# A minibinder for a polyketide cyclase

The target is a polyketide cyclase from Gammaproteobacteria.

Target sequence: MVEVHLAREFNVPAAEVWALLADFGDINWAPGIDKIEVIGGGIGMTRRLHIKGMDPIDEVLTAQDHQAMSFAYDIPRGVPMPVSNYSANAQVTALDGKRCRVDWYGRAEPEKVTDSDAAAMIQGAYEMLLQWVDDWLTARA

Starting binder, the first reference: SKDPPLTKKDIYDVYLSIFRYISYMRRVKERGELSEEDKEDFKETLAKMRELSKKNPNSPDVAVRYLIQLLKEYEAQ

Structure prediction before any mutation:
């Protein structure tokens, strides 16, 4: 099992970043998704992501706390990396009234790759996802 | 001369290509039979992977190295 942690500071209030992340069924800030199916609601809901050339990715919300600005999810089907048993959680923390920090944590079992390579791929995916959030917020500022 | 730094677009393209490759190989393993559309999408994915490999032949980036490894495995068949 590998464990990955990535943090990024944003020059926007925590509530703005949380508004994007908290709406589990809407990830308009992520590019390249052709269709999102939302199955269920609240804890246990699935966002099924359709991307050209890929099997659907099912992401299931496993925990959410609006006061703490945190959530957790897993990917029971369609994980697009050489790993299994993937789960993740993220936390938004206000630094002050104009800035915040997002911490993203992931864990998975490497499949036919080294621990080091699996961890680095997951970290690279988190770097992209947080850059997408930043780009989205910057384009709307 | 040495390889230029990867752009954001290059990094995105590398990961997307890896994701598409893995999804295709999973479908082949599970089904054994694929639609013509799937085969055409995969040809595009392979073409993109070859392009990225040629552009970044000596990259230290783990995703690029993995993409190159996947190409080597595919073409050894």

All structures and binding effects here are computational predictions, not experimental measurements.

## Along the binder's first helix

The first variant combines I22V and R27Y. Binder Ile22 rests against target Met81, while binder Arg27 forms a salt bridge with target Asp55 and a hydrogen bond to the Gly53 backbone. This binder is predicted to bind far more weakly than the reference. It cannot be placed reliably on the target, so blaming the missing charge or the smaller hydrophobic side chain is conjecture.

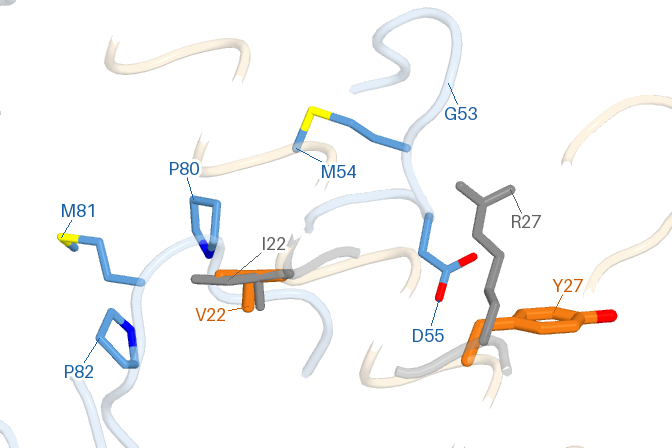
I22V and R27Y, with old side chains gray, new ones orange, and target residues including Gly53, Asp55 and Met81 blue. Throughout, dashed lines are the polar contacts of just the one model drawn; a bond that most other predictions lack is treated as absent in the text.

Y15N, F19Y and R20I come next. Binder Tyr15 covers target Met121, Gly124 and Met128, Phe19 meets target Met54, Pro80 and Met81, and Arg20 lies along target Gly53 and Met54. Predicted binding strength shrinks. Binder Asn15 retains only target Met128, Tyr19 loses target Met81, and hydrogen bonds to the target's Met121 and Lys52 backbones disappear. Any of these losses could contribute.

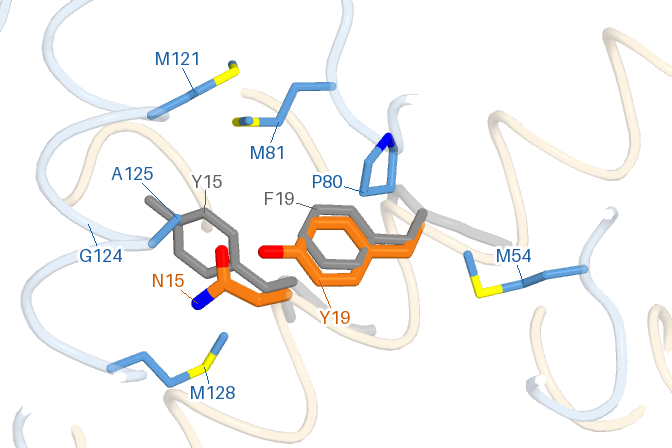
F19Y and Y15N beside target Met54, Pro80, Met121 and Met128.

K8V and I11L accompany F19W. Binder Lys8 touches target Gln131 and pairs with Asp135, Ile11 meets target Met128, and Phe19 occupies the patch around target Pro80. The model indicates impaired binding. Binder Trp19 reaches target Met128 and hydrogen-bonds to the Pro80 backbone but leaves Met81, and Val8 cannot form the salt bridge. The losses may outweigh the gains.

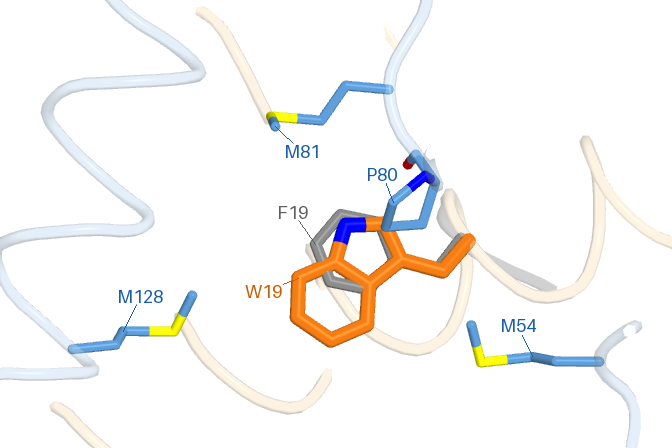
F19W with target Met54, Pro80, Met81 and Met128.

K8R alone replaces the lysine beside target Gln131 and Asp135. This mutation strengthens predicted binding, and the variant becomes the reference. Binder Arg8 keeps the same partners, so the contacts do not explain the gain, though its broad guanidinium group may meet the carboxylate more comfortably.

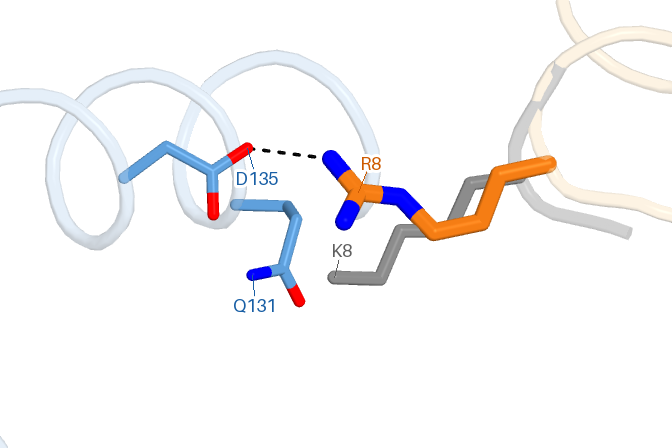
K8R beside target Gln131 and Asp135.

Y12F, I22S and E44L alter binder Tyr12, which lies against target Met128 and Trp132, Ile22 beside target Met81, and Glu44, which grazes target Lys52. Computed affinity declines sharply. Binder Phe12 keeps its partners, but Ser22 and Leu44 make no lasting contact, and Arg26 and Arg27 lose hydrogen bonds to the target backbone. That end of the helix may have loosened.

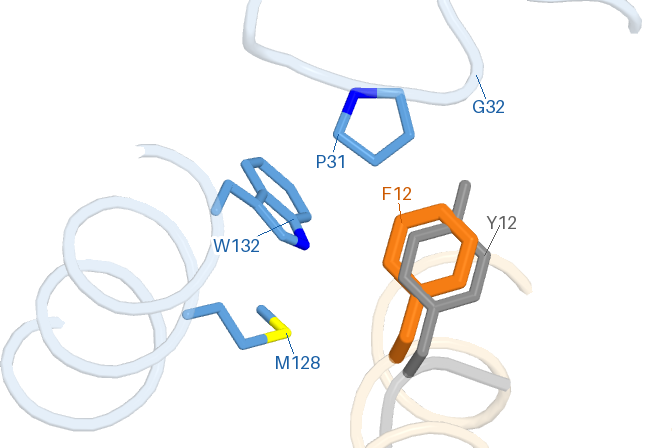
Y12F with target Pro31, Gly32, Met128 and Trp132.

Y12I and F19E replace the binder rings facing target Trp132 and Pro80, respectively. This binder is expected to bind far more weakly than the reference. No dependable bound arrangement emerges. Burying a carboxylate among nonpolar groups is plausibly costly, but Y12I may share the responsibility.

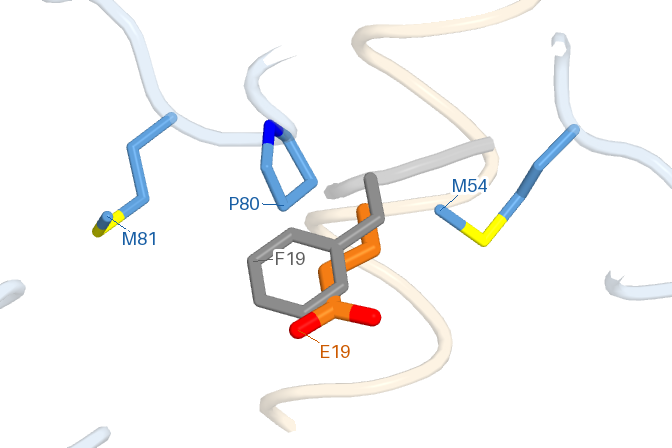
F19E near target Met54, Pro80 and Met81.

F19D, R27Q and R65I change binder Phe19 on its nonpolar patch, Arg27 paired with target Asp55, and third-helix Arg65 paired with target Asp117. Modelled binding strength shrinks greatly. The binder's placement is again uncertain, but adding an acid and removing both positive charges probably suits this surface poorly.

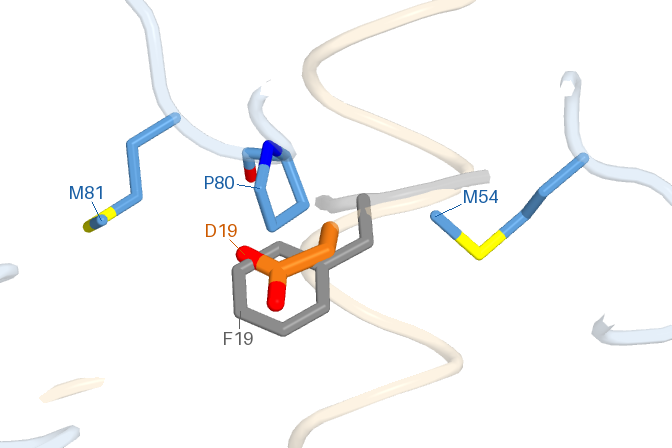
F19D near target Met54, Pro80 and Met81.

## Around the target loops at Lys52 and Val79

S1N, I11T and D41N involve binder Ser1, which has no lasting partner, Ile11 against target Met128, and second-helix Asp41, salt-bridged to target Lys52. The model indicates improved binding, making this variant the reference. Binder Thr11 keeps its contact, Asn41 only brushes target Lys52 and Gly53, and Arg27 shifts its hydrogen bond from the backbone of target Gly53 to that of Met54. These contacts offer no clear explanation, and no single mutation can take the credit.

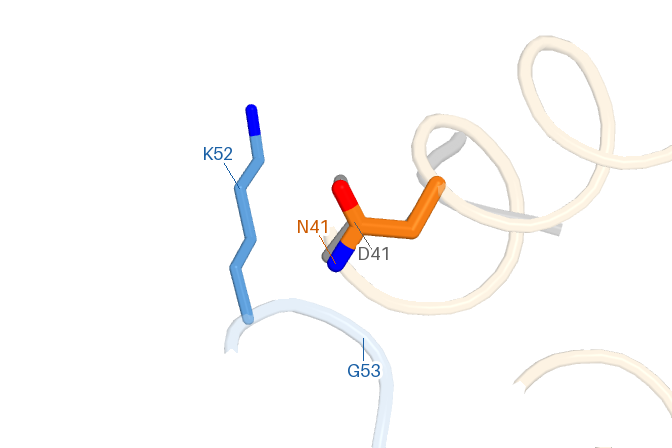
D41N beside target Lys52 and Gly53.

R26K replaces the binder arginine that hydrogen-bonds to the backbone of target Val79. The mutation greatly weakens predicted binding. Binder Lys26 only skims that valine. Since the charge is preserved, arginine's reach and hydrogen-bonding geometry probably matter here.

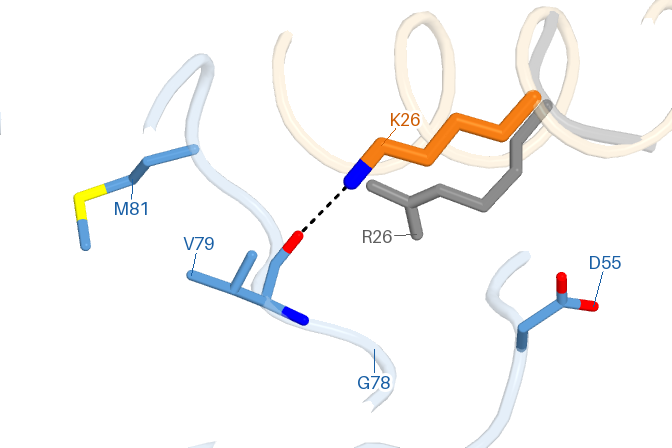
R26K with target Asp55, Gly78, Val79 and Met81.

R26D puts an acid in place of the same arginine facing target Val79. Predicted affinity declines, though less than with lysine. Binder Asp26 has no stable contact, again suggesting that the hydrogen bond matters. Elsewhere, binder Arg31 pairs with target Asp55 and Ile22 reaches target Pro82, which may soften the loss.

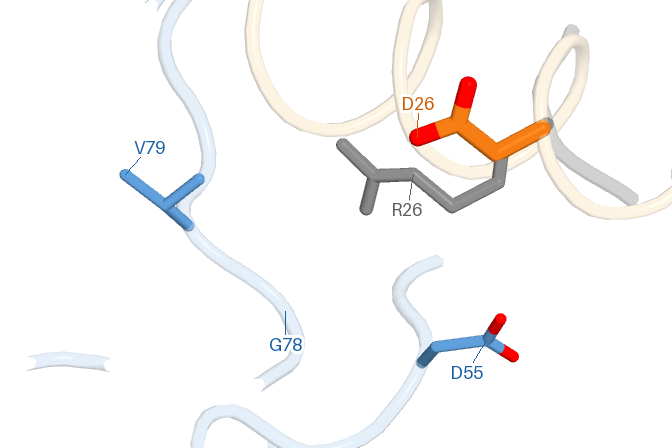
R26D with target Asp55, Gly78 and Val79.

## The binder's aromatic face

R8H, Y15F and F19I alter the binder's salt bridge to target Asp135, its hydrogen bond to target Met121, and its ring against target Pro80. This binder is predicted to bind much more weakly than the reference. The complex is too uncertain to interpret, although losing a dependable charge, a hydroxyl and a flat ring could each contribute.

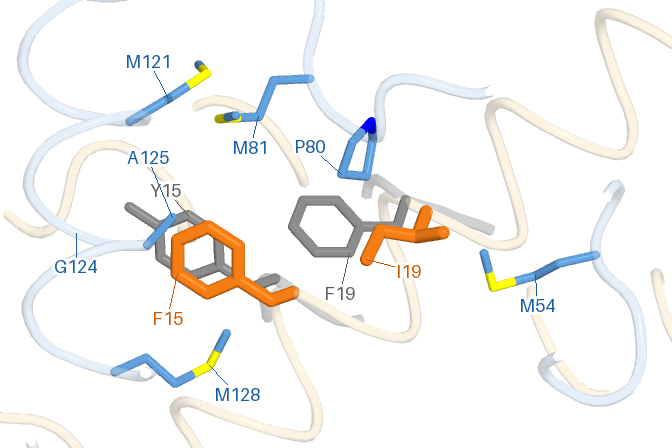
Y15F and F19I beside target Met54, Pro80, Met121 and Met128.

Y12G removes the binder side chain lying against target Met128 and Trp132. Computed binding strength shrinks. Binder Gly12 is left with only a glancing contact to target Met128. Lost aromatic packing is a likely cause, and glycine may also destabilize the helix.

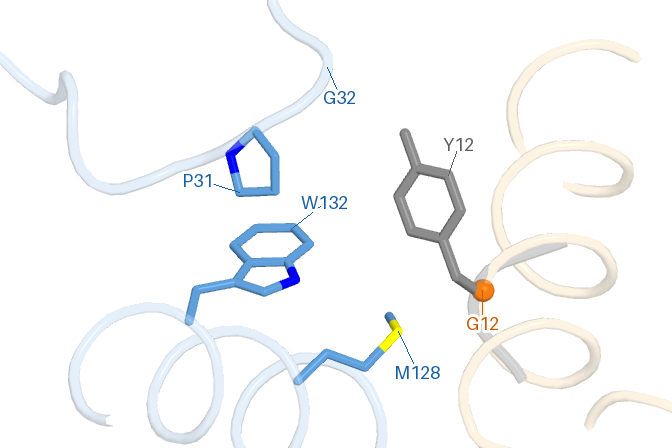
Y12G with target Pro31, Gly32, Met128 and Trp132.

## The interface rim and its surroundings

Y24L, N41T and V62Y span the binder's three helices. Tyr24 has no regular partner, Asn41 brushes target Lys52 and Gly53, and Val62 sits against target Asp117 and Ala120. The model indicates severely impaired binding. Binder Tyr62 keeps those neighbors and Thr41 meets target Lys52, but Ile22 loses target Met81 and Arg26 loses its bond to target Val79. Together, the mutations may shift how the first helix sits.

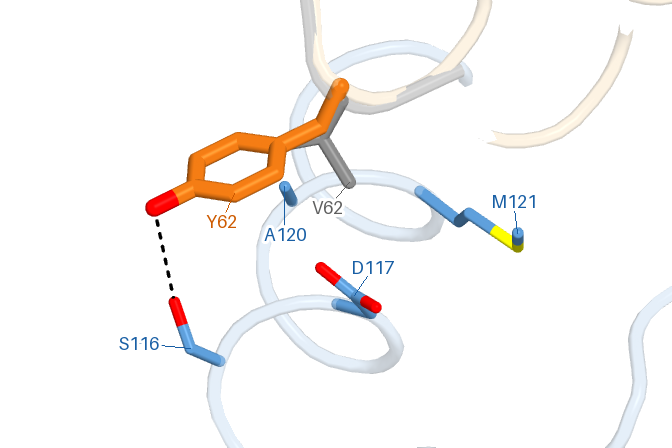
V62Y beside target Ser116, Asp117, Ala120 and Met121.

M25K and N56F change a first-helix residue and a loop residue of the binder, neither in sustained contact with the target. The pair strengthens predicted binding and joins the reference. Neither new side chain engages the target, yet binder Tyr15 gains target Ala125, Arg20 gains target Met54, and Ile22 gains target Pro82. Other contacts lapse, including binder Phe19 with target Met81, so the benefit may come from an indirect adjustment of fit.

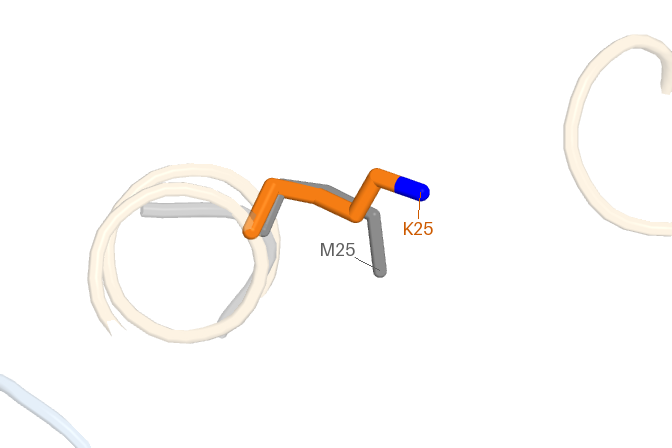
M25K, with no target residue close enough to draw.

K2L changes a binder loop residue with no lasting target partner. Predicted affinity holds roughly steady, and the reference keeps Lys2. The leucine finds no partner either, which probably explains the indifference.

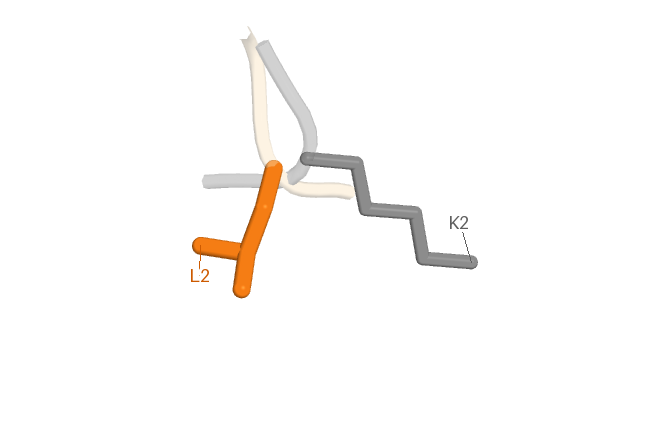
K2L, with no target residue near enough to show.

## The middle of the first helix

L16A, R20E and I22V come together. Binder Leu16 grazes target Ile51 and Met54, Arg20 hydrogen-bonds to the backbone of target Lys52, and Ile22 now spans target Pro80, Met81 and Pro82. This binder is predicted to bind more weakly than the reference. Its Ala16 loses contact, Glu20 keeps only target Met54, and Val22 keeps only target Pro80. Shorter side chains and a missing hydrogen-bond donor plausibly outweigh contacts gained elsewhere.

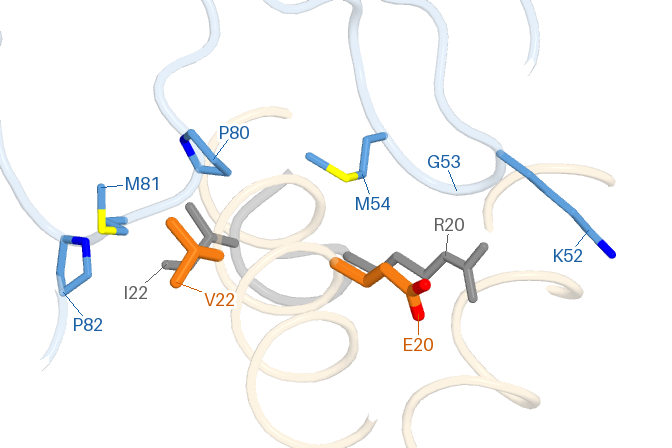
R20E and I22V with target Lys52, Met54, Pro80 and Pro82.

## The interface as a whole

The best design carries S1N, K8R, I11T, M25K, D41N and N56F, and is predicted to bind far better than the starting binder.

Final sequence: NKDPPLTRKDTYDVYLSIFRYISYKRRVKERGELSEEDKENFKETLAKMRELSKKFPNSPDVAVRYLIQLLKEYEAQ

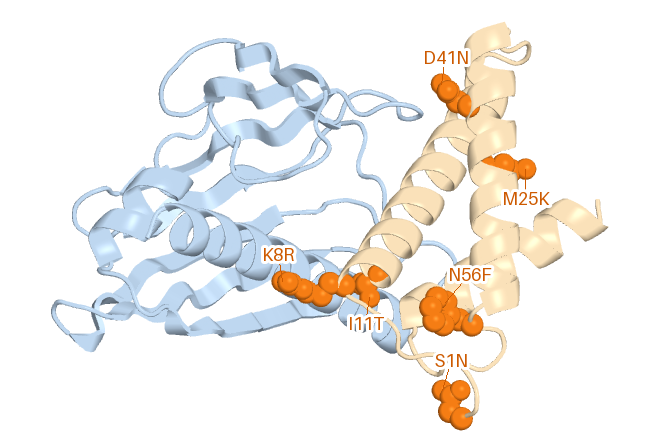
The final complex, with the target pale blue, the binder pale orange and side chains that differ from the start as orange spheres.

The predictions favor a binder helix that lays aromatic and aliphatic side chains across the target's methionine-rich surface: Tyr12 at target Trp132, Tyr15 between target Met121 and Met128, Phe19 at target Met54 and Pro80, and Ile22 along target Pro80 to Pro82. Of these, only position 12 is tested alone. Binder Ile18, Val62 and Tyr66 extend the packing around target Ala120 and Met121.

At the polar edges, the predictions favor arginine, most clearly at binder positions 8, facing target Asp135, and 26, facing the target's Val79 backbone. Combined mutations also support keeping binder Arg20 and Arg27 against the target loop from Lys52 to Asp55.

The predictions argue against glycine at binder position 12 and lysine or aspartate at 26 and, less directly, against acids at 19, smaller residues at 22 and replacing Tyr15. Positions outside the interface remain worth varying, provided these central contacts survive.